Mutations in a nanobody modelled against a putative D-alanyl-D-alanine carboxypeptidase

The target was a putative D-alanyl-D-alanine carboxypeptidase from a prokaryotic dsDNA virus, and the site was a largely helical surface bordered by loops. The target sequence, possibly one domain of the protein, was: MPKRQAELEKLRDPFYSAIKWMIFLIEKEGLPLTVFETYRGADRQNYLKEKGLSNAGASQSPHNYGLAADFILDTDKCDVRKREWPEGSGVFYPDAWDYDSKEGKHAFIRLGEIAKSLGLVWGGDWKSLKDYPHVEMPEWRKNI

The starting binder was a 112-residue nanobody: EVQLVESGGGLVQAGGSLRLSCVASGIDIGNDPLAWYRQPPGNERDWVATIIDRYTFYADSVKGRFTVSRDNAKNTLYLQMNSLEPEDTATYYCWDVTNPIWGQGTLVTVSS

Folding the sequences together gives this model.
């Protein structure tokens, strides 16, 4: 399984600078969010596409260029729904992607508002294939 | 008391230019991310531009026509607006992303 990376140092300026401000503002507001993924190598990108967890192949995602970051809920700090995992196991975990809970929805909407105030694109605004954790550099294809 | 005061708005013909200023008092806007928003008549506020350090970001509708800049010695944010279109008609607000306080704004009217 290709390694997931959450290191900020893999991000490219000016996106890196904007994400550092996002993290500062997230902490200042007390939002229950944490960085899940930043840079994504080709092997991991293709793995995620093969598993149906991404629509992009290698070099087709802003993650591949350090121009995107995903934020998820810190479930130790907020009330979210639980999901059975594995399915049928009878074992339930807090869902760090839970946009439908009151606290999860608030956190992801605030993530989007902060991102947009810094000139970034939030995946929650997309008309189709919404991606609430996702923040990316606008027009990233022109910056590679 | 923290205040943001926008100025430089007015009536201008399409194709014209204006330079907006936003002077901050009660805070040092130093390294803060700063933004311009605009509110067209009867509509919600829309993001226009952001400056973070030396980096600038623009809404698609203004890219290539507007330039955001700052003068930290004067505690001031600027918006240079060129090639103005009637769709640019709005009240313009500056915004310190870390101190979310709205001023009264400055009205820009672009006639065809």
């Amino acid at each position: 399984m290709p390694k997931r990376q959450a290191e900020l140092e893999k991000l490219r300026d000016p996106f890196y600078s904007a994400i550092k401000w996002m993290i500062f503002l997230i902490e200042k507001e007390g939002l229950p969010l944490t960085v899940f993924e930043t840079y994504r190598g080709a092997d991991r990108q293709n793995y995620l596409k093969e598993k149906g967890l991404s629509n992009a192949g290698a070099s087709q995602s802003p993650h591949n260029y350090g121009l995107a970051a995903d934020f998820i809920l810190d479930t130790d700090k907020c009330d979210v729904r639980k999901r059975e995992w594995p399915e049928g196991s009878g074992v339930f975990y807090p869902d760090a992607w839970d946009y439908d809970s009151k606290e999860g929805k608030h956190a992801f909407i605030r993530l989007g508002e902060i991102a947009k105030s810094l000139g970034l694109v939030w995946g929650g605004d997309w008309k189709s294939l919404k991606d609430y954790p996702h923040v990316e550099m606008p027009e990233w294809r022109k910056n590679i | 008391e923290v205040q943001l005061v926008e100025s430089g708005g007015g009536l201008v013909q399409a194709g014209g230019s204006l330079r907006l200023s936003c002077v901050a008092s009660g805070i040092d806007i130093g390294n803060d991310p700063l933004a311009w928003y605009r509110q067209p008549p009867g509509n919600e506020r829309d993001w226009v531009a952001t400056i973070i350090d030396r980096y600038t970001f623009y809404a698609d509708s203004v890219k290539g026509r507007f330039t955001v800049s700052r003068d930290n010695a004067k505690n001031t944010l600027y918006l240079q607006m060129n090639s103005l279109e009637p769709e640019d008609t709005a009240t313009y607000y500056c915004w310190d992303v870390t101190n979310p306080i709205w001023g009264q704004g400055t009205l820009v009217t672009v006639s065809s």

Numbering is sequential along each chain and follows no antibody scheme. The target's helices contributed Pro14, Ser17, Ala18, Trp21, Phe24, Leu25, Lys28, Lys116, Ser117 and Leu118 to the site, and its loops contributed Asp13, Gly119, Met137, Pro138 and Glu139. Every structure and effect described here came from computational prediction of the interface, and none was measured. Each trial was built on, and compared with, the best design so far, called the parent.

Trial 1 introduced p.Tyr55Asn in CDR2, where the tyrosine lay against target Asp13, Pro14 and Ser17. Computed binding fell sharply. Asn55 reached only Pro14, and binder Thr98 lost its contact with target Leu25. A short amide probably could not cover the surface that the ring had.

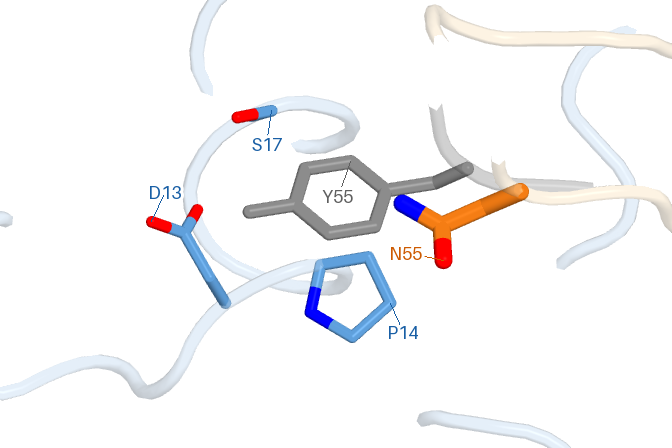
The p.Tyr55Asn mutation, with the old side chain in gray, the new one in orange, and target Asp13, Pro14 and Ser17 in blue. In every panel, a dashed line is a polar contact in that particular model; the discussion ignores those that don't recur across predictions.

Trial 2 tested p.Pro33Tyr/p.Thr50Arg. Pro33 in CDR1 rested on target Trp21 and Leu118, while Thr50 in CDR2 touched Leu118 and hydrogen-bonded to the backbone of target Ser117. The variant was a far poorer predicted binder and could not be placed reliably on the target. Two bulky replacements may have crowded a close-fitting region, although their effects could not be separated.

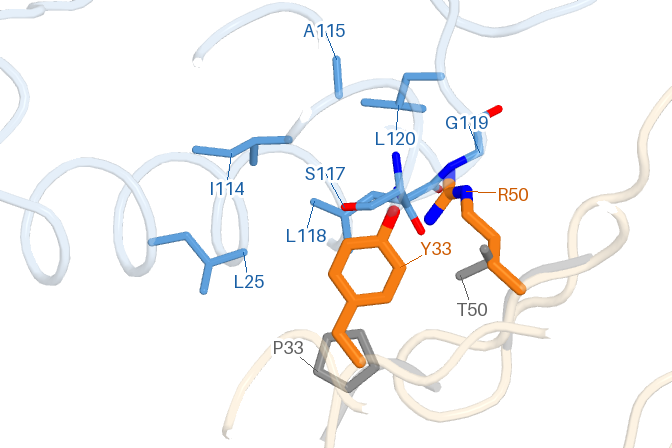
The p.Pro33Tyr/p.Thr50Arg variant laid onto the parent's pose, with target residues including Leu25, Ser117, Leu118 and Gly119.

Trial 3 made p.Thr98Val in CDR3. The threonine contacted target Trp21 and Leu25, and its backbone hydrogen-bonded to target Lys28. The mutation was predicted to be advantageous and was carried forward. Val98 lay against target Trp21 and Phe24, without the hydrogen bond. Exchanging a hydroxyl for a methyl preserved the branched shape and probably suited these aromatic neighbors better.

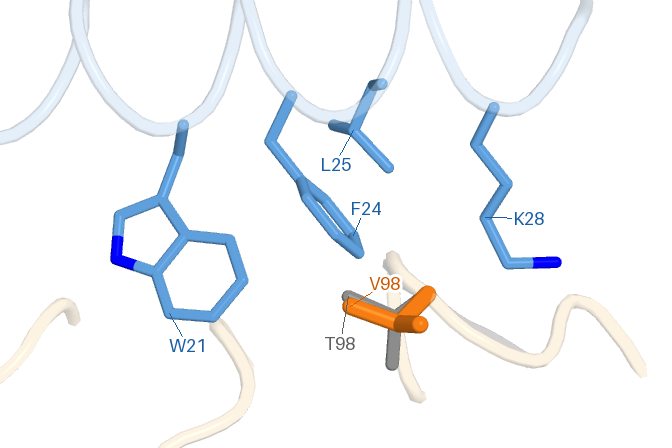
The p.Thr98Val mutation beside target Trp21, Phe24, Leu25 and Lys28.

In trial 4, p.Tyr55Arg replaced a tyrosine that now hydrogen-bonded to target Asp13 as well as lying against Asp13, Pro14 and Ser17. This was predicted to be very damaging, and no dependable arrangement of the complex emerged. Arginine can pair with aspartate, but a flexible, charged chain was apparently no substitute for the ring.

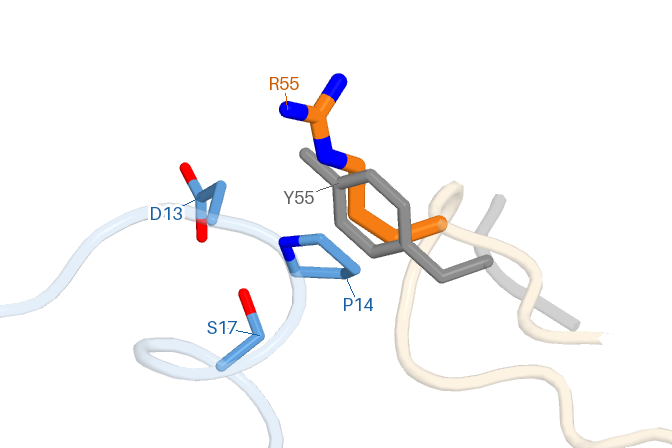
Target Asp13, Pro14 and Ser17 around the p.Tyr55Arg mutation.

Trial 5 combined p.Tyr55Phe/p.Phe57Met in CDR2. Tyr55 had the contacts just described, and Phe57 touched target Pro14, Gly119 and Met137. The pair was predicted to be tolerated, with no clear gain, so the parent was retained. Phe55 kept the tyrosine's packing, and Met57 met target Pro14, Met137 and Pro138. Binder Tyr37 gained hydrogen bonds to the target backbone at Lys116 and Ser117, and the bond from binder Thr50 moved to the backbone of Leu118. Binder Ile52 lost touch with Leu118, and the salt bridge from binder Lys63 to target Glu139 disappeared. The result suggested that the ring at position 55 mattered more than its hydroxyl, although the other changes could have masked a cost.

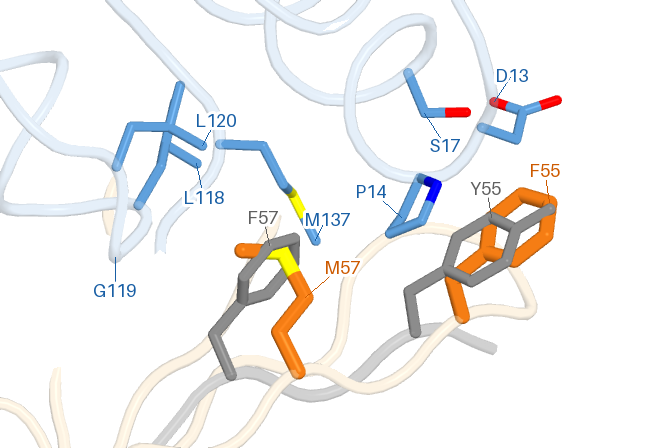
The p.Tyr55Phe/p.Phe57Met mutations with target residues including Asp13, Pro14, Ser17, Gly119 and Met137.

Trial 6, p.Thr50Ile, altered the residue that touched target Leu118 and bonded to the Ser117 backbone. Computed binding went down. Ile50 still touched Leu118 but had no hydroxyl for the bond. Elsewhere, binder Ile52 reached target Ser17 and binder Asp53 bonded to target Trp21, while binder Phe57 left target Gly119. The new contacts probably failed to offset the loss of a polar partner for the target backbone.

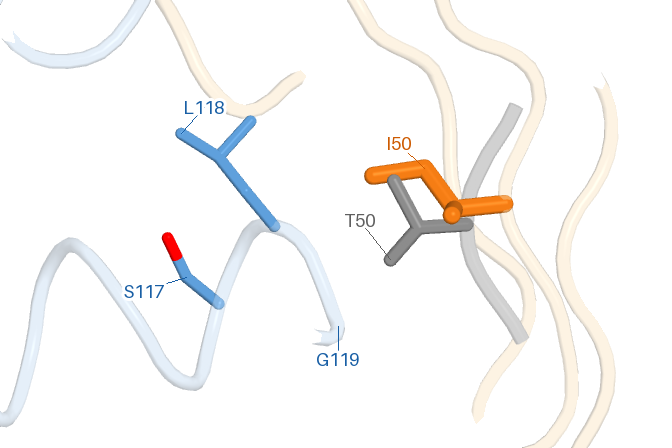
The p.Thr50Ile mutation next to target Ser117, Leu118 and Gly119.

Trial 7 placed p.Asp32Tyr in CDR1, where the aspartate only grazed target Trp21. The mutation was expected to hurt. Tyr32 found no lasting target contact, and its neighbor Pro33 lost target Leu118, although binder Val98 gained target Leu25. The larger residue may have displaced the loop without contributing packing of its own.

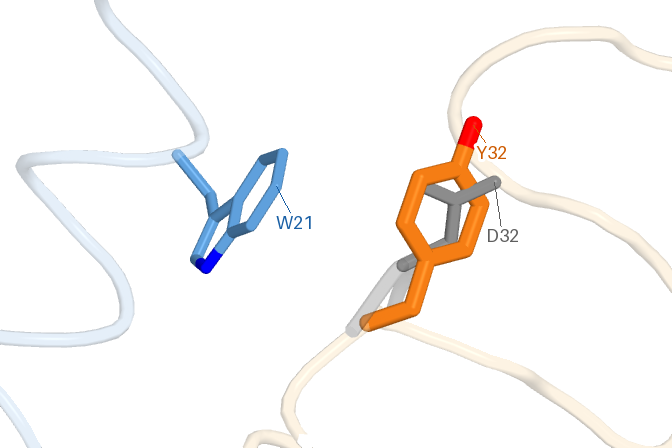
The p.Asp32Tyr mutation with target Trp21.

Trial 8 used p.Val98Ile to lengthen the side chain lying on target Trp21 and Phe24. It was predicted to destabilize the complex greatly. Ile98 nevertheless kept both contacts, added target Leu25 and formed a backbone hydrogen bond to target Lys28. The contacts did not explain the result.

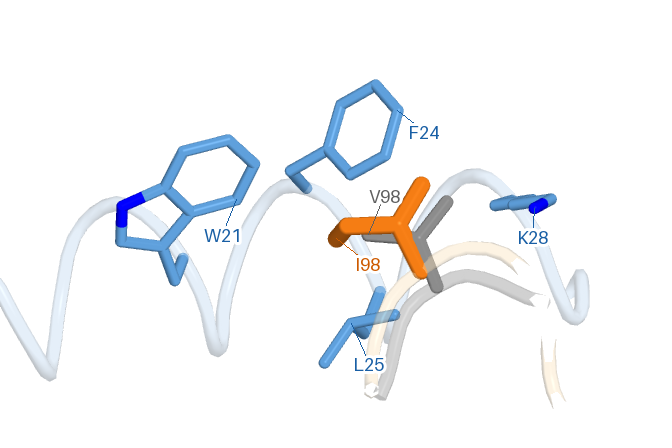
Target Trp21, Phe24, Leu25 and Lys28 around the p.Val98Ile mutation.

In trial 9, p.Tyr55Ser replaced the residue that covered target Asp13, Pro14 and Ser17 and bonded to Asp13. The result was a much poorer predicted binder. Ser55 touched only Pro14, and a new bond from the backbone of binder Val98 to target Lys28 did not compensate. Like asparagine, serine was probably too small to span this patch.

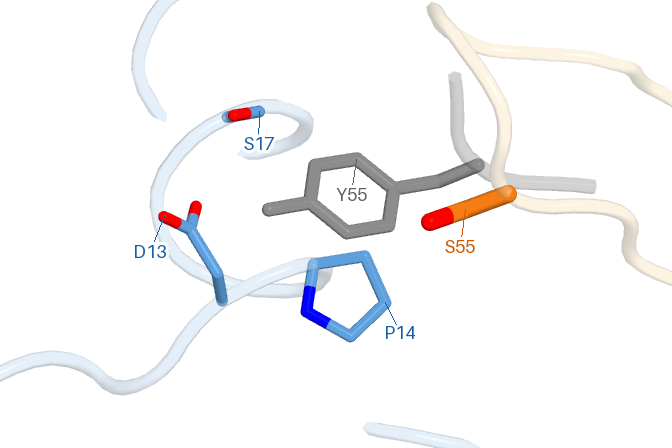
The p.Tyr55Ser mutation with target Asp13, Pro14 and Ser17.

Trial 10 introduced p.Ile52Phe in CDR2, where isoleucine sat against target Ala18 and Leu118. Computed binding went up, and the variant became the parent. Phe52 kept both contacts and extended to target Ser17 and Trp21. Binder Phe57 also gained target Pro138 and binder Val97 gained target Leu25, although binder Tyr55 lost its bond to Asp13. The broad ring probably filled the mostly nonpolar space between the target's helices more completely.

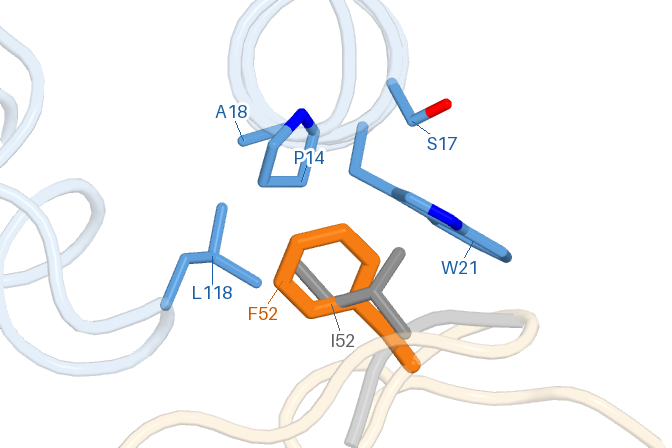
The p.Ile52Phe mutation among target Pro14, Ser17, Ala18, Trp21 and Leu118.

Trial 11 tested p.Ile29Val/p.Phe57Met. Ile29 in CDR1 had no persistent target contact, whereas Phe57 touched target Pro14, Gly119, Met137 and Pro138. Together the mutations were predicted to stabilize the complex, and both were kept. Val29 stayed off the target, and Met57 retained every contact except Pro14, which binder Phe52 now reached. Binder Tyr55 regained its bond to target Asp13, and binder Val98 met target Leu25. A flexible methionine may have let its neighbors settle, but neither mutation was tested alone, and Met57 had brought no net gain alongside Phe55 in trial 5.

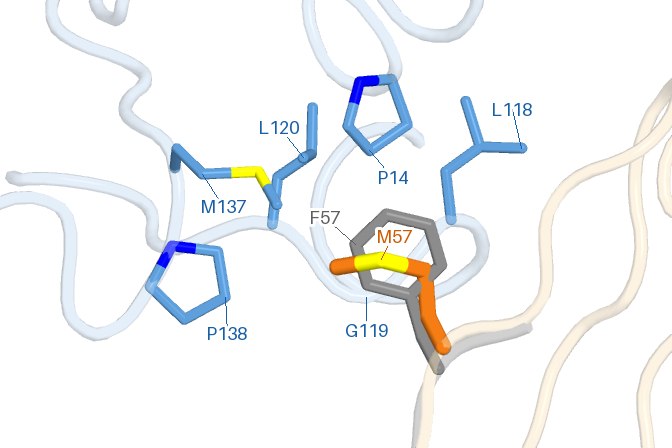
The p.Phe57Met mutation with target residues including Pro14, Gly119, Met137 and Pro138.

Trial 12 made p.Asn31Asp at a CDR1 residue that only brushed target Trp21. Computed binding was essentially unchanged, and the parent stayed. Asp31 was equally peripheral, and binder Val98 lost target Leu25. The added charge probably lay too far out to matter.

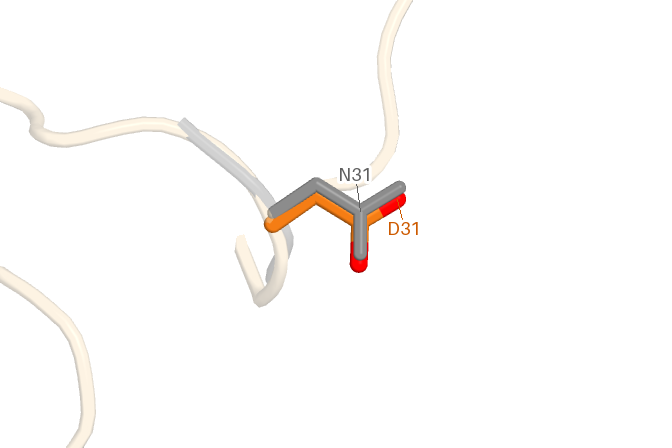
The p.Asn31Asp mutation, with no target residue close enough to be drawn.

Trial 13, p.Arg54Asn, changed a CDR2 residue that made no consistent contact with the target. It was expected neither to help nor to hurt and was not adopted. Asn54 also stayed clear of the target, suggesting that the arginine's length and charge contributed little.

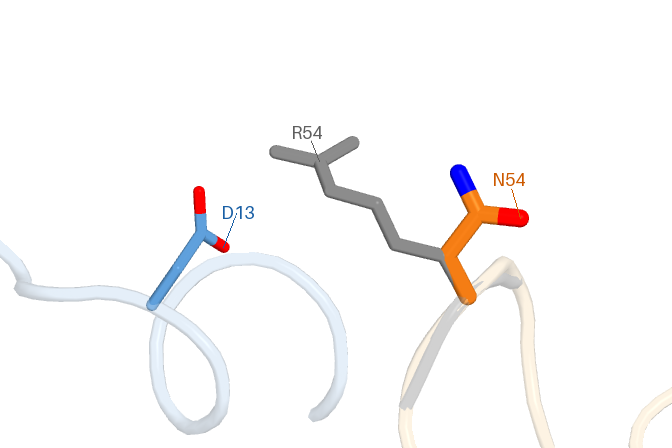
The p.Arg54Asn mutation with target Asp13.

Trial 14 repeated p.Val98Ile in the newer parent, where valine touched target Trp21, Phe24, Leu25 and Lys28. This time it was predicted to be tolerated, though without benefit, and valine was retained. Ile98 contacted all of these but Leu25, and binder Pro33 lost target Leu118. The contrast with trial 8 suggested that the cost of an extra carbon depended on the rest of the interface.

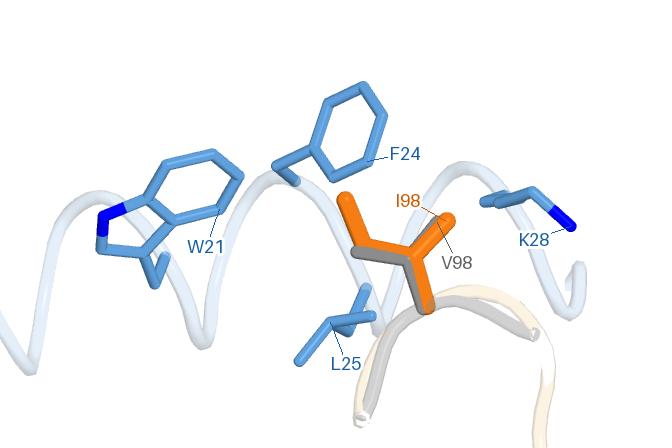
The p.Val98Ile mutation beside target Trp21, Phe24, Leu25 and Lys28.

In trial 15, p.Asn31Ser shortened the residue at the fringe of target Trp21. Computed binding held about level, leaving the parent in place. Ser31 made the same glancing contact, again consistent with a position that contributed little.

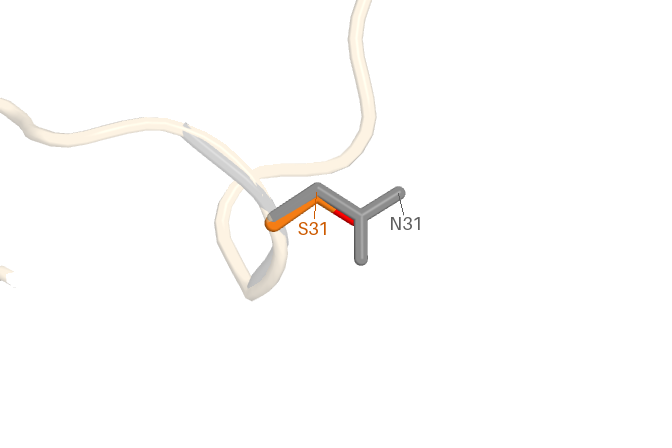
The p.Asn31Ser mutation, with no target residue near enough to appear.

Trial 16 introduced p.Phe52Glu, where the ring contacted target Pro14, Ser17, Ala18, Trp21 and Leu118. The mutation was predicted to be highly damaging. Glu52 touched only Trp21 and hydrogen-bonded to it, while binder Asp53 lost its own bond to that residue. Binder Tyr55 lost its hold on target Asp13, although binder Val97 gained target Leu118. One hydrogen bond probably could not repay the lost packing and the cost of placing a carboxylate in nonpolar surroundings.

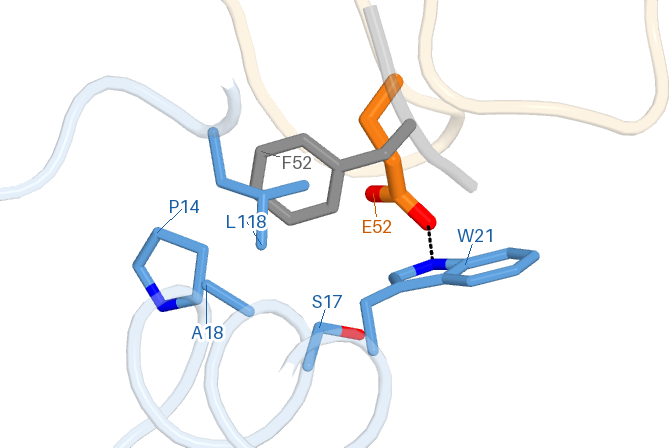
Target Pro14, Ser17, Ala18, Trp21 and Leu118 around the p.Phe52Glu mutation.

Trial 17, p.Phe52Lys, replaced the same ring, with the same target neighbors. Computed binding dropped steeply, and the nanobody's position on the target became uncertain. Since both charges fared badly, this part of the site appeared to favor a nonpolar occupant.

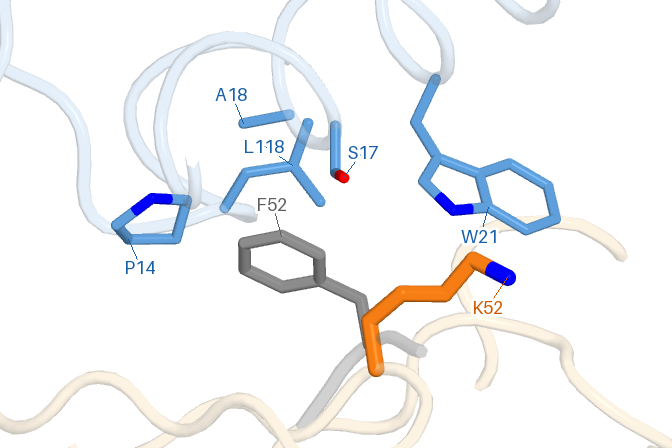
The p.Phe52Lys variant laid onto the parent's pose, with target Pro14, Ser17, Ala18, Trp21 and Leu118.

Trial 18 combined p.Tyr55Met/p.Trp95Ser. Tyr55 bonded to target Asp13 and lay against Asp13, Pro14 and Ser17, while Trp95 in CDR3 rested on target Ser117. The variant was a far poorer predicted binder. Met55 touched target Pro14 and Leu120, and Ser95 had no stable target contact. Binder Phe52 and Val98 also lost target Pro14 and Leu25, respectively. Removal of either aromatic ring, or both, could have been responsible.

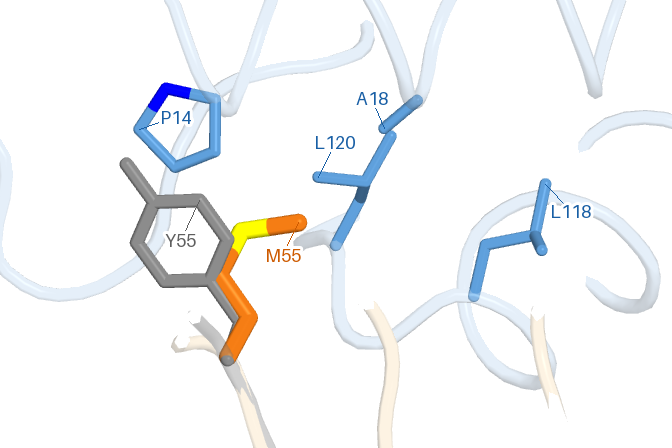
The p.Tyr55Met mutation, with the parent laid onto the variant's pose, near target Pro14, Ala18, Leu118 and Leu120.

The best design overall arose in trial 11 and carried p.Ile29Val/p.Ile52Phe/p.Phe57Met/p.Thr98Val. It was a far better predicted binder than the starting nanobody, and its interface was modelled with confidence. Its sequence was: EVQLVESGGGLVQAGGSLRLSCVASGIDVGNDPLAWYRQPPGNERDWVATIFDRYTMYADSVKGRFTVSRDNAKNTLYLQMNSLEPEDTATYYCWDVVNPIWGQGTLVTVSS

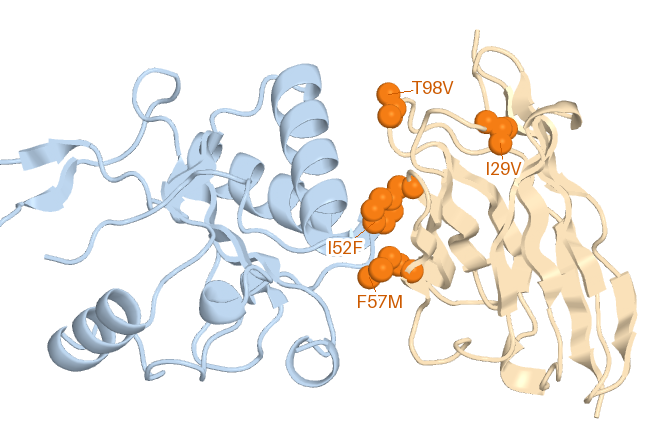
The whole final complex, with the target in pale blue, the binder in pale orange and the side chains that differ from the start as orange spheres.

The predictions favored a mostly nonpolar interface carried by CDR2 and CDR3. At binder position 52 they preferred phenylalanine, spanning target Pro14, Ser17, Ala18, Trp21 and Leu118. At position 55 they favored an aromatic ring over target Asp13, Pro14 and Ser17, and at position 98 a compact valine against target Trp21, Phe24 and Leu25. Position 50 was better served by threonine, which could bond to the target backbone, than by isoleucine. Position 57 accommodated phenylalanine or methionine against target Met137 and Pro138. The best design also kept binder Pro33, Trp47, Trp95 and Val97 as packing residues, the bond from binder Asp53 to target Trp21, and the salt bridge from binder Lys63 to target Glu139, although none was tested individually.

The predictions argued against either charge at binder position 52, small polar residues or arginine at 55, tyrosine at 32, and added bulk at 33 and 50 together. Isoleucine at 98 was neutral at best, and the polar exchanges tried at peripheral positions 31 and 54 offered no computed advantage.